# Designing a nanobody against PhnB

The target is the bacterial protein PhnB: MTDPHAYRSAVTPLLVVPDTDAALRFYAEALGAEELFRLTMPDGAVVHAQMLVHGALVMLADENRDHGNLAPTSLGGAPVLMQLTVPDVDAVVARAKASGAEELVPVGDRFYGERAGRIQDPFGHVWIVATVTEKLSTQEMQNRMDEMIAAVAAGDT

The starting nanobody, numbered sequentially along its chain: QVQLVEYGGGSVQAGGYLRLSCVASGSTISKLDVGWYRQAPGKERELVASIFTDGSTYYADSVKGRFTISRDNAKNTVYLQMNSLKPEDTAVYYCAASLDALLTTGYWGQGTQVTVSS

Here is the predicted structure of the unmutated complex.
């Protein structure tokens, strides 16, 4: 399938990076991303690209300070964190780390029914990578959080 | 009520060392993900180091090899050992703890000043 509109949802992230070509290579290796297309200037510079990351559409563009399009490394942080829900978070995070991502929060079982961790890619974008392990209602999540709060408090009294 | 109190701040010459303590009360610190943050005048607060409930750690690039985070469960305390201090390490240092590090941190200390003179 080569129709980019077949994958578009109501909201599609555009990740600003220093070098879109380098980013496409990294995301293919690290996250198994599939490039859909790229647009290039006559000199070969990549001015826009789109990829699928586990079936979700993500756009890429080079940093352009004159237009205010800044990569996280230029901002000193990532204002948006990407959640990537996958069948096997341990495999995805291991692959990403082997390709140069840094694990900021280790993969672990979370009280809200996910196994999840947090990684940062070489361009400064932050990904929460998760596998759903339990389908919980909002009330069930809140009950578990309340139990954890109580357990933390009880342990030192 | 969970409370965190930082100790060990002060003034030191460049190249010196300090150890900060984050003492928890009303809580079991070993069940929390704990981070040290710092804020210099006119700058945003930044994460310096973390210790997670599984014992793993994280360090910001600016402090790797110089700072060490550790936990003493018997004393309900998290430490930040700061070696080879530089003037740019001057900041208010805050201890923060969270039930889950993927969530916004829920408990903050009041902060302790660290001043490194050249």
């Amino acid at each position: 399938m080569t129709d980019p509109h077949a994958y578009r949802s109501a909201v599609t992230p555009l990740l600003v990076v220093p070098d879109t070509d380098a980013a496409l290579r990294f995301y293919a290796e690290a996250l198994g991303a599939e490039e859909l297309f790229r647009l290039t200037m006559p000199d070969g510079a990549v001015v826009h690209a789109q990829m699928l990351v586990h079936g979700a559409l993500v756009m890429l563009a080079d940093e352009n300070r004159d237009h205010g399009n800044l990569a996280p490394t230029s901002l000193g942080g990532a204002p948006v964190l990407m959640q990537l829900t996958v069948p096997d978070v341990d495999a995805v995070v291991a692959r990403a780390k082997a390709s140069g991502a840094e694990e900021l929060v280790p993969v672990g079982d979370r009280f809200y029914g996910e196994r999840a961790g947090r990684i940062q890619d070489p361009f400064g974008h932050v990904w929460i990578v998760a596998t759903v392990t339990e389908k919980l209602s909002t009330q069930e999540m809140q009950n578990r959080m309340d139990e954890m709060i109580a357990a933390v408090a009880a342990g030192d009294t | 009520q969970v409370q965190l109190v930082e100790y060990g701040g002060g003034s030191v010459q460049a190249g010196g060392y300090l150890r900060l303590s984050c003492v928890a009360s009303g809580s079991t610190i070993s069940k929390l993900d704990v981070g040290w943050y710092r804020q210099a005048p006119g700058k945003e607060r930044e994460l310096v180091a973390s210790i997670f409930t599984d014992g793993s750690t994280y360090y910001a690039d600016s402090v790797k090899g110089r700072f060490t985070i550790s936990r003493d469960n018997a004393k309900n305390t998290v430490y930040l050992q700061m070696n080879s201090l530089k003037p740019e390490d001057t900041a208010v240092y805050y201890c923060a703890a969270s039930l889950d590090a993927l969530l916004t941190t829920g408990y903050w200390g009041q902060g302790t000043q660290v001043t490194v003179s050249s």

Nothing here was tested in a lab: all structures and effects on binding are computed predictions.

## The binder loops near target Val152 and Pro106

What happens when the binder's CDR1 takes Gly26 to Val and Thr28 to Arg? Gly26 grazes target Val152 and Ala153, while Thr28 shares a backbone hydrogen bond with Val152.

Result: Predicted affinity is essentially unchanged, so the starting design remains the parent, the best design so far. Arg28 keeps that bond, adds one to target Ala151's backbone and rests against Gly155, with no evident net benefit.

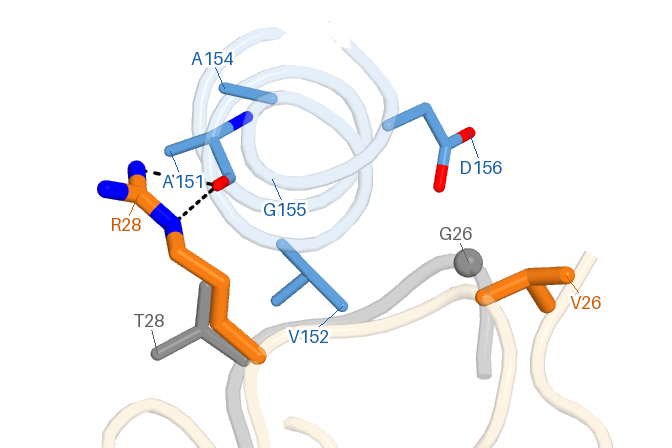
Thr28 to Arg and Gly26 to Val near target Ala151, Val152 and Gly155, with old side chains gray, new ones orange and target residues blue. These views use one predicted model apiece and draw its polar contacts as dashes; the text goes by what most predictions agree on, which may be fewer bonds.

How does the binder respond to Phe52 to Tyr in CDR2 and Leu99 to Ile in CDR3? Phe52 lies against target Val105 and Pro106, and Leu99 against helical Met148, Ile149 and Val152.

Result: The pair is predicted to diminish binding and is dropped. No reliable bound arrangement emerges. An added hydroxyl or altered branching could disturb these nonpolar contacts.

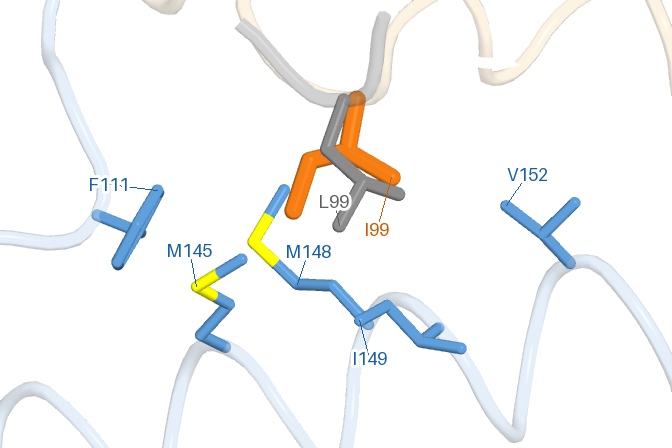
Leu99 to Ile beside target Met148, Ile149 and Val152.

What about Ser27 to Thr in CDR1 with Asp54 to Glu in CDR2? The original residues only brush target Val152 and Pro106, respectively.

Result: Predicted affinity holds steady, and the parent stays. Thr27 presses against target Val152 and hydrogen-bonds to its backbone, while Glu54 still skims Pro106. Both positions seem to tolerate conservative mutations.

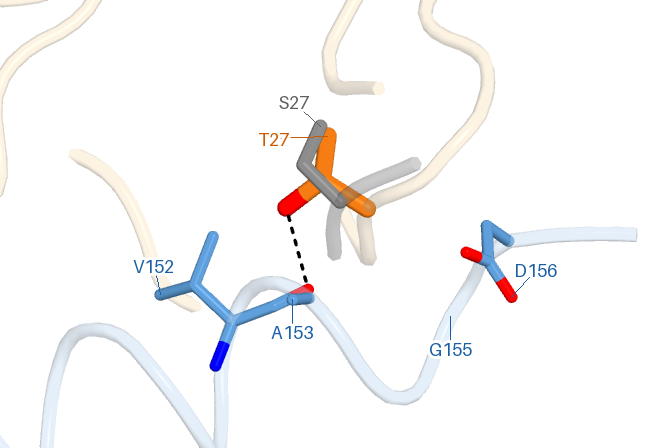
Ser27 to Thr near target Val152 and Ala153.

What follows from Ser56 to Tyr and Tyr59 to Asp, both in CDR2? Ser56 makes slight contact with target Pro106, and Tyr59 with Glu102.

Result: Predicted affinity decreases sharply, and the candidate is discarded. Its placement is uncertain. Tyr56 might crowd the interface, or Asp59 might repel the target's acidic Glu102.

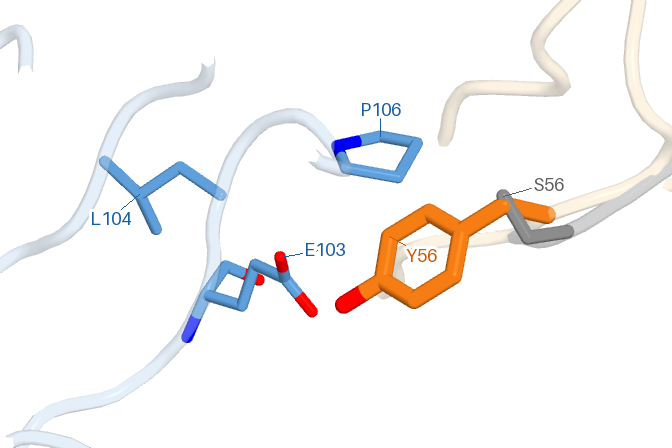
Ser56 to Tyr near target Leu104 and Pro106, overlaid on the parent's pose.

## CDR3 and the surface around target Arg110

How do Gly26 to Ser and Leu103 to Phe fare together? Gly26 skirts the target's helix, while CDR3's Leu103 nestles against target Phe111 and Tyr112.

Result: They are predicted to diminish binding greatly, and neither is kept. No convincing complex is found. A rigid ring may fit poorly where leucine sat, though Ser26 could also contribute.

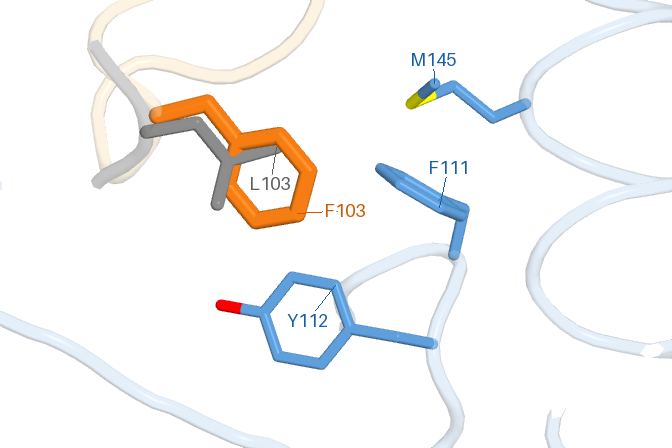
Leu103 to Phe beside target Phe111 and Tyr112.

What does Ser27 to Leu do alongside Asp100 to Arg? Ser27 grazes target Val152, and CDR3's Asp100 forms a salt bridge with target Arg110.

Result: Predicted affinity decreases steeply, so the parent stands. The candidate cannot be placed reliably. Charge reversal is the likely cause, since it sets one arginine against another.

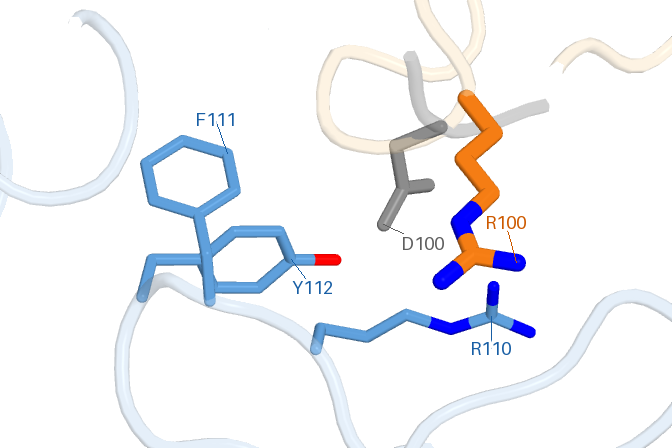
Asp100 to Arg near target Arg110, Phe111 and Tyr112.

What if Ser27 to Arg, Asp33 to Tyr, Ser56 to Gly and Asp100 to Ala come together? The serines brush target Val152 and Pro106, CDR1's Asp33 has no lasting contact, and Asp100 pairs with target Arg110.

Result: The set is predicted to diminish binding severely and is abandoned. No trustworthy pose appears. Alanine cannot form the salt bridge, but the other mutations may share responsibility.

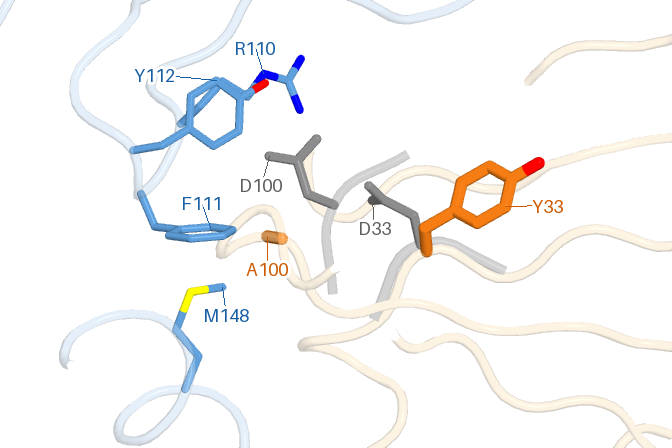
Asp100 to Ala and Asp33 to Tyr with target Arg110, Phe111 and Met148, overlaid on the parent's pose.

What comes of Gly26 to Lys with Leu102 to Met? Gly26 skims the target's helix. CDR3's Leu102 sits among target Val105, Arg110, Ala116, Gly117 and Arg118, its backbone hydrogen-bonded to Arg118.

Result: Predicted affinity increases, and this candidate becomes the parent. Met102 keeps the hydrogen bond and trades packing against target Arg118 for Ile128, while Lys26 grazes Ala153 and Asp156. Methionine's flexible chain may fill the pocket better, although its effect is not separated from Lys26's.

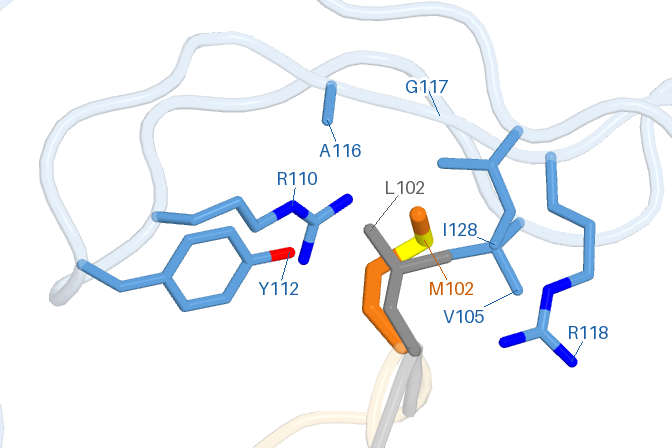
Leu102 to Met among target Val105, Arg110, Ala116, Arg118 and Ile128.

Where do Asp54 to Met and Met102 to Asn lead? Asp54 lightly touches target Pro106, and Met102 occupies the pocket by target Val105 and Ile128.

Result: This pairing is predicted to diminish binding and is set aside. Met54 finds no stable contact, and Asn102 retains only the backbone bond to target Arg118. Binder Asp100 gains packing and a hydrogen bond with target Tyr112, but short, polar asparagine probably leaves the pocket underfilled.

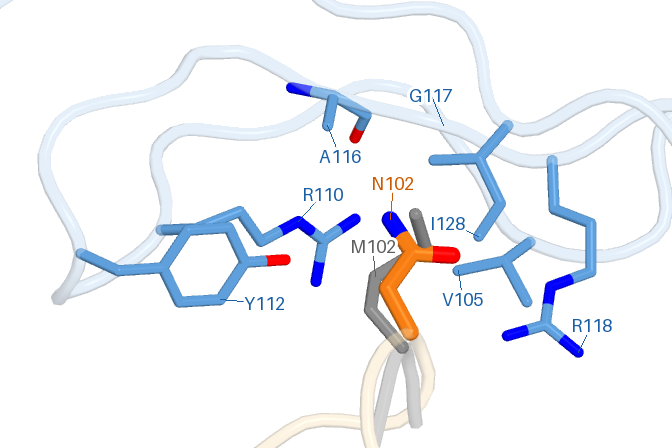
Met102 to Asn beside target Val105, Arg118 and Ile128.

## CDR2 and the target's Glu102 strand

What is the effect of Ser27 to Gln, Leu32 to Met, Tyr58 to Arg and Thr104 to Pro? Ser27 brushes target Val152 and Asp156, and CDR1's Leu32 leans on Val152. CDR2's Tyr58 lies against target Glu102 and Leu104, while CDR3's Thr104 has no regular partner.

Result: The combination is predicted to boost binding, making it the new parent. Arg58 forms a salt bridge with target Glu102 and still covers Leu104, and binder Asp61 no longer sits near the like-charged Glu102. Met32 keeps the Val152 contact, while Gln27 and Pro104 make no steady ones. Better charge pairing plausibly helps.

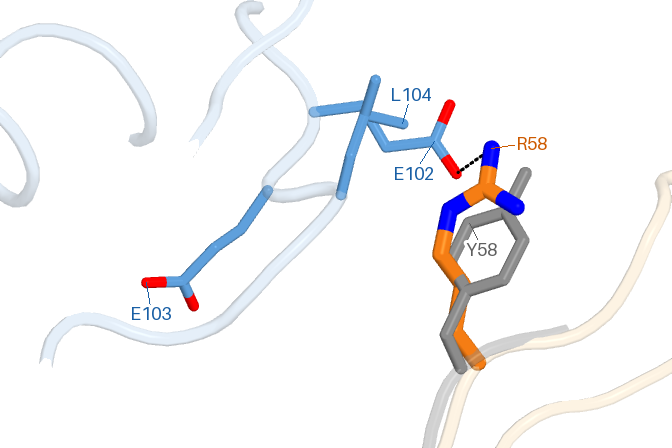
Tyr58 to Arg beside target Glu102, Glu103 and Leu104.

What happens with the reversions Gln27 to Ser and Arg58 to Tyr? Gln27 has no lasting contact, and Arg58 engages target Glu102 and Leu104.

Result: Predicted affinity decreases, so Gln27 and Arg58 stay. Tyr58 restores the old packing without a salt bridge, and binder Asp61 again approaches target Glu102. Since Ser27 merely grazes the target, position 58 probably matters more.

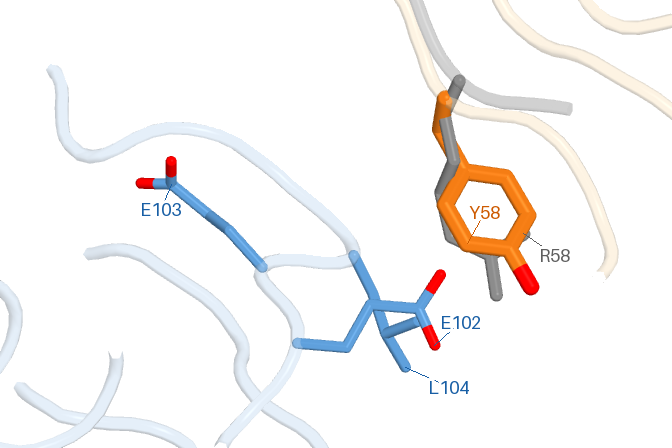
Arg58 to Tyr beside target Glu102 and Leu104.

## The target's helix and the neighbouring strands

How does a candidate with Lys26 to Thr, Met32 to Ala, Phe52 to Thr and Asp100 to Glu compare? Lys26 skims target Val152, Ala153 and Gly155. Met32 rests on target Val152, Phe52 covers Val105 and Pro106, and Asp100 pairs with Arg110.

Result: These mutations are predicted to diminish binding and are not retained. The binder docks differently, with Glu100 forming a salt bridge and a backbone hydrogen bond to target Arg118. Thr26, Ala32 and Thr52 lack steady contacts, suggesting that the smaller side chains cannot anchor the earlier pose.

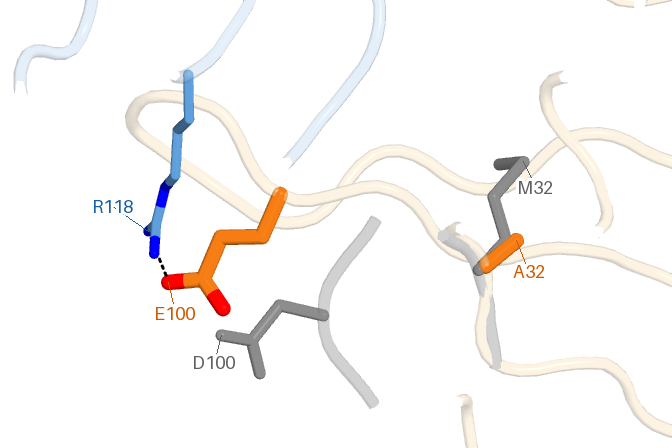
Asp100 to Glu and Met32 to Ala with target Arg118, the parent overlaid on the candidate's pose.

And Asp100 to Glu paired with Thr28 to Val? Asp100 bridges to target Arg110, while Thr28 now only brushes target Val152 and Gly155.

Result: Predicted affinity increases, and both mutations enter the parent. Glu100 keeps the salt bridge and also reaches target Phe111. Val28 settles against target Val152 as binder Met32 loses that contact, and Gln27 gains packing and a backbone hydrogen bond with target Asp156. The longer acid and the nonpolar valine may both help.

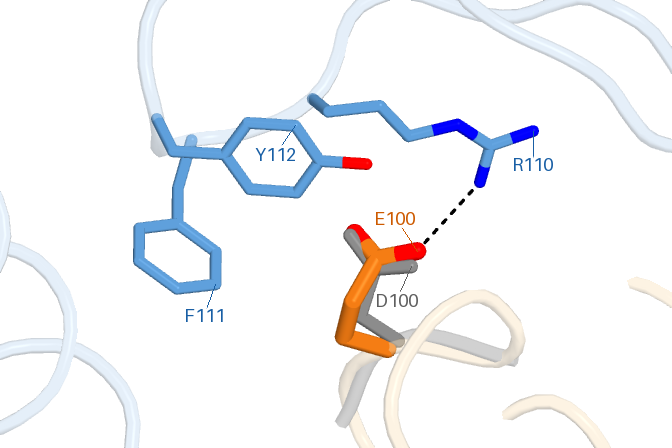
Asp100 to Glu beside target Arg110, Phe111 and Tyr112.

What do Arg58 to Lys and Tyr107 to Arg bring? Arg58 engages target Glu102 and Leu104, and CDR3's Tyr107 grazes target Ile149 and Val152.

Result: Predicted affinity decreases markedly, leaving the parent in place. Lys58 preserves both contacts and adds packing and a hydrogen bond to target Glu103's backbone. Arg107 has no stable partner, and binder Asp54 loses packing against target Pro106. These contacts do not explain so large a drop.

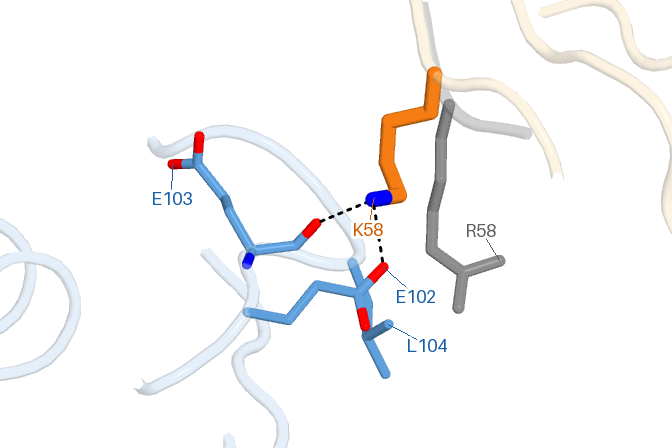
Arg58 to Lys beside target Glu102, Glu103 and Leu104.

## CDR3 and the target's hydrophobic patches

What changes with Ser98 to Thr and Thr105 to Phe? Neither original CDR3 residue touches the target consistently.

Result: The pair is predicted to boost binding and is carried forward. Phe105 meets target Met145, Thr98 makes no steady contact, and binder Leu99 lets go of target Ile149. The new hydrophobic contact is a plausible source of the gain, though Thr98 might help shape the loop.

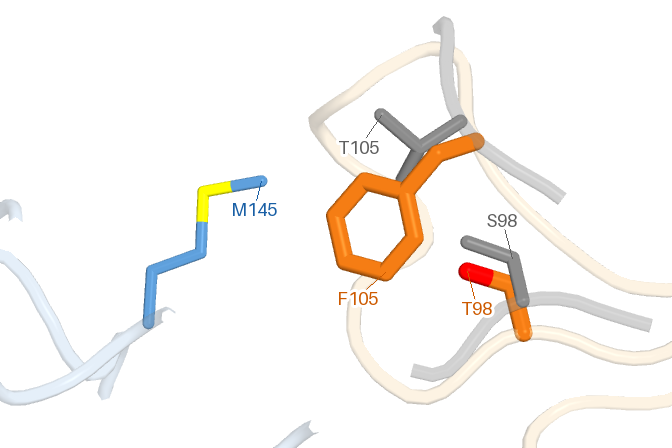
Thr105 to Phe and Ser98 to Thr, shown with target Met145.

How does the binder take Arg58 to Gly, Glu100 to Gln, Met102 to Ala and Leu103 to Phe? Arg58 and Glu100 bridge to target Glu102 and Arg110, respectively. Met102 fills its pocket, and Leu103 touches target Phe111.

Result: Predicted affinity decreases drastically, and the parent is kept. No dependable pose emerges. Removing both acid–base pairings and much of the pocket-filling side chain is probably too costly, though individual effects are unknown.

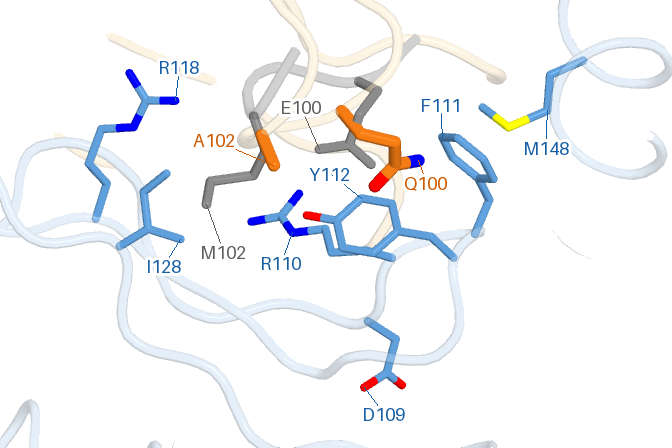
Met102 to Ala and Glu100 to Gln near target Arg110, Phe111, Arg118 and Ile128.

What about Phe52 to Leu with Leu103 to Tyr? Phe52 covers target Val105 and Pro106, while Leu103 leans on target Phe111.

Result: The mutations are predicted to diminish binding strongly and are dropped. The candidate has no credible placement. Position 52 may need phenylalanine's flat, nonpolar face, or position 103 may lack room for a ring.

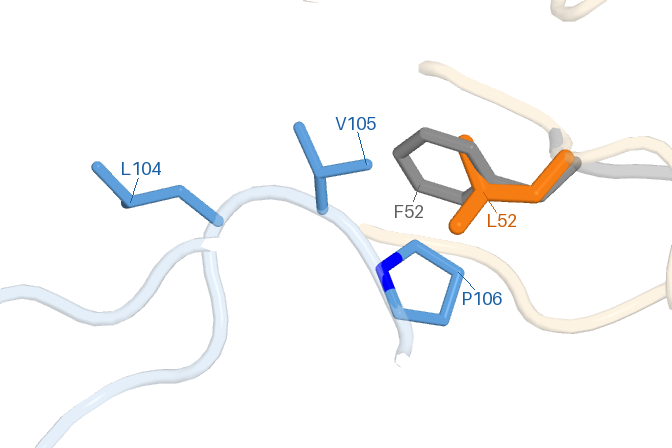
Phe52 to Leu beside target Val105 and Pro106, overlaid on the parent's pose.

## What PhnB wants from a binder

The best design is the parent that gained Thr98 and Phe105, with a confidently modelled interface and far higher predicted affinity than the start: QVQLVEYGGGSVQAGGYLRLSCVASKQVISKMDVGWYRQAPGKERELVASIFTDGSTRYADSVKGRFTISRDNAKNTVYLQMNSLKPEDTAVYYCAATLEAMLPFGYWGQGTQVTVSS

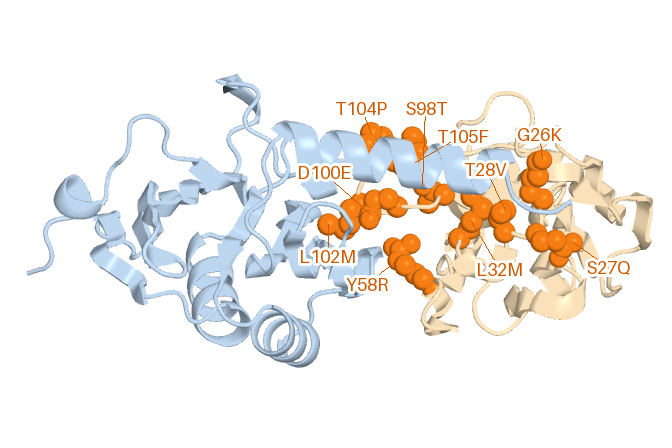
The final complex, with the target pale blue, the binder pale orange and side chains that differ from the start as orange spheres.

The predictions favor a hydrophobic CDR3 at the heart of the interface. Binder Met102 fills the pocket around target Val105, Ala116 and Ile128, with Ala101 also on Val105. Binder Leu99 meets target Met148 and Val152, Leu103 meets Phe111, and Phe105 meets Met145. Nonpolar support comes from binder Phe52 on target Val105 and Pro106, and from Val28 on Val152. At the edge, binder Lys26 and Gln27 hydrogen-bond to the target's terminal backbone.

They also favor two charge pairs: an acid at binder position 100 facing target Arg110, with glutamate in the best design, and arginine at 58 facing target Glu102.

The predictions argue against removing or reversing the charge at binder position 100, shrinking 102, putting an aromatic ring at 103, or replacing Phe52 or Arg58. Because mutations always came in groups, each of these preferences is an inference, and extra contacts alone do not ensure higher predicted affinity.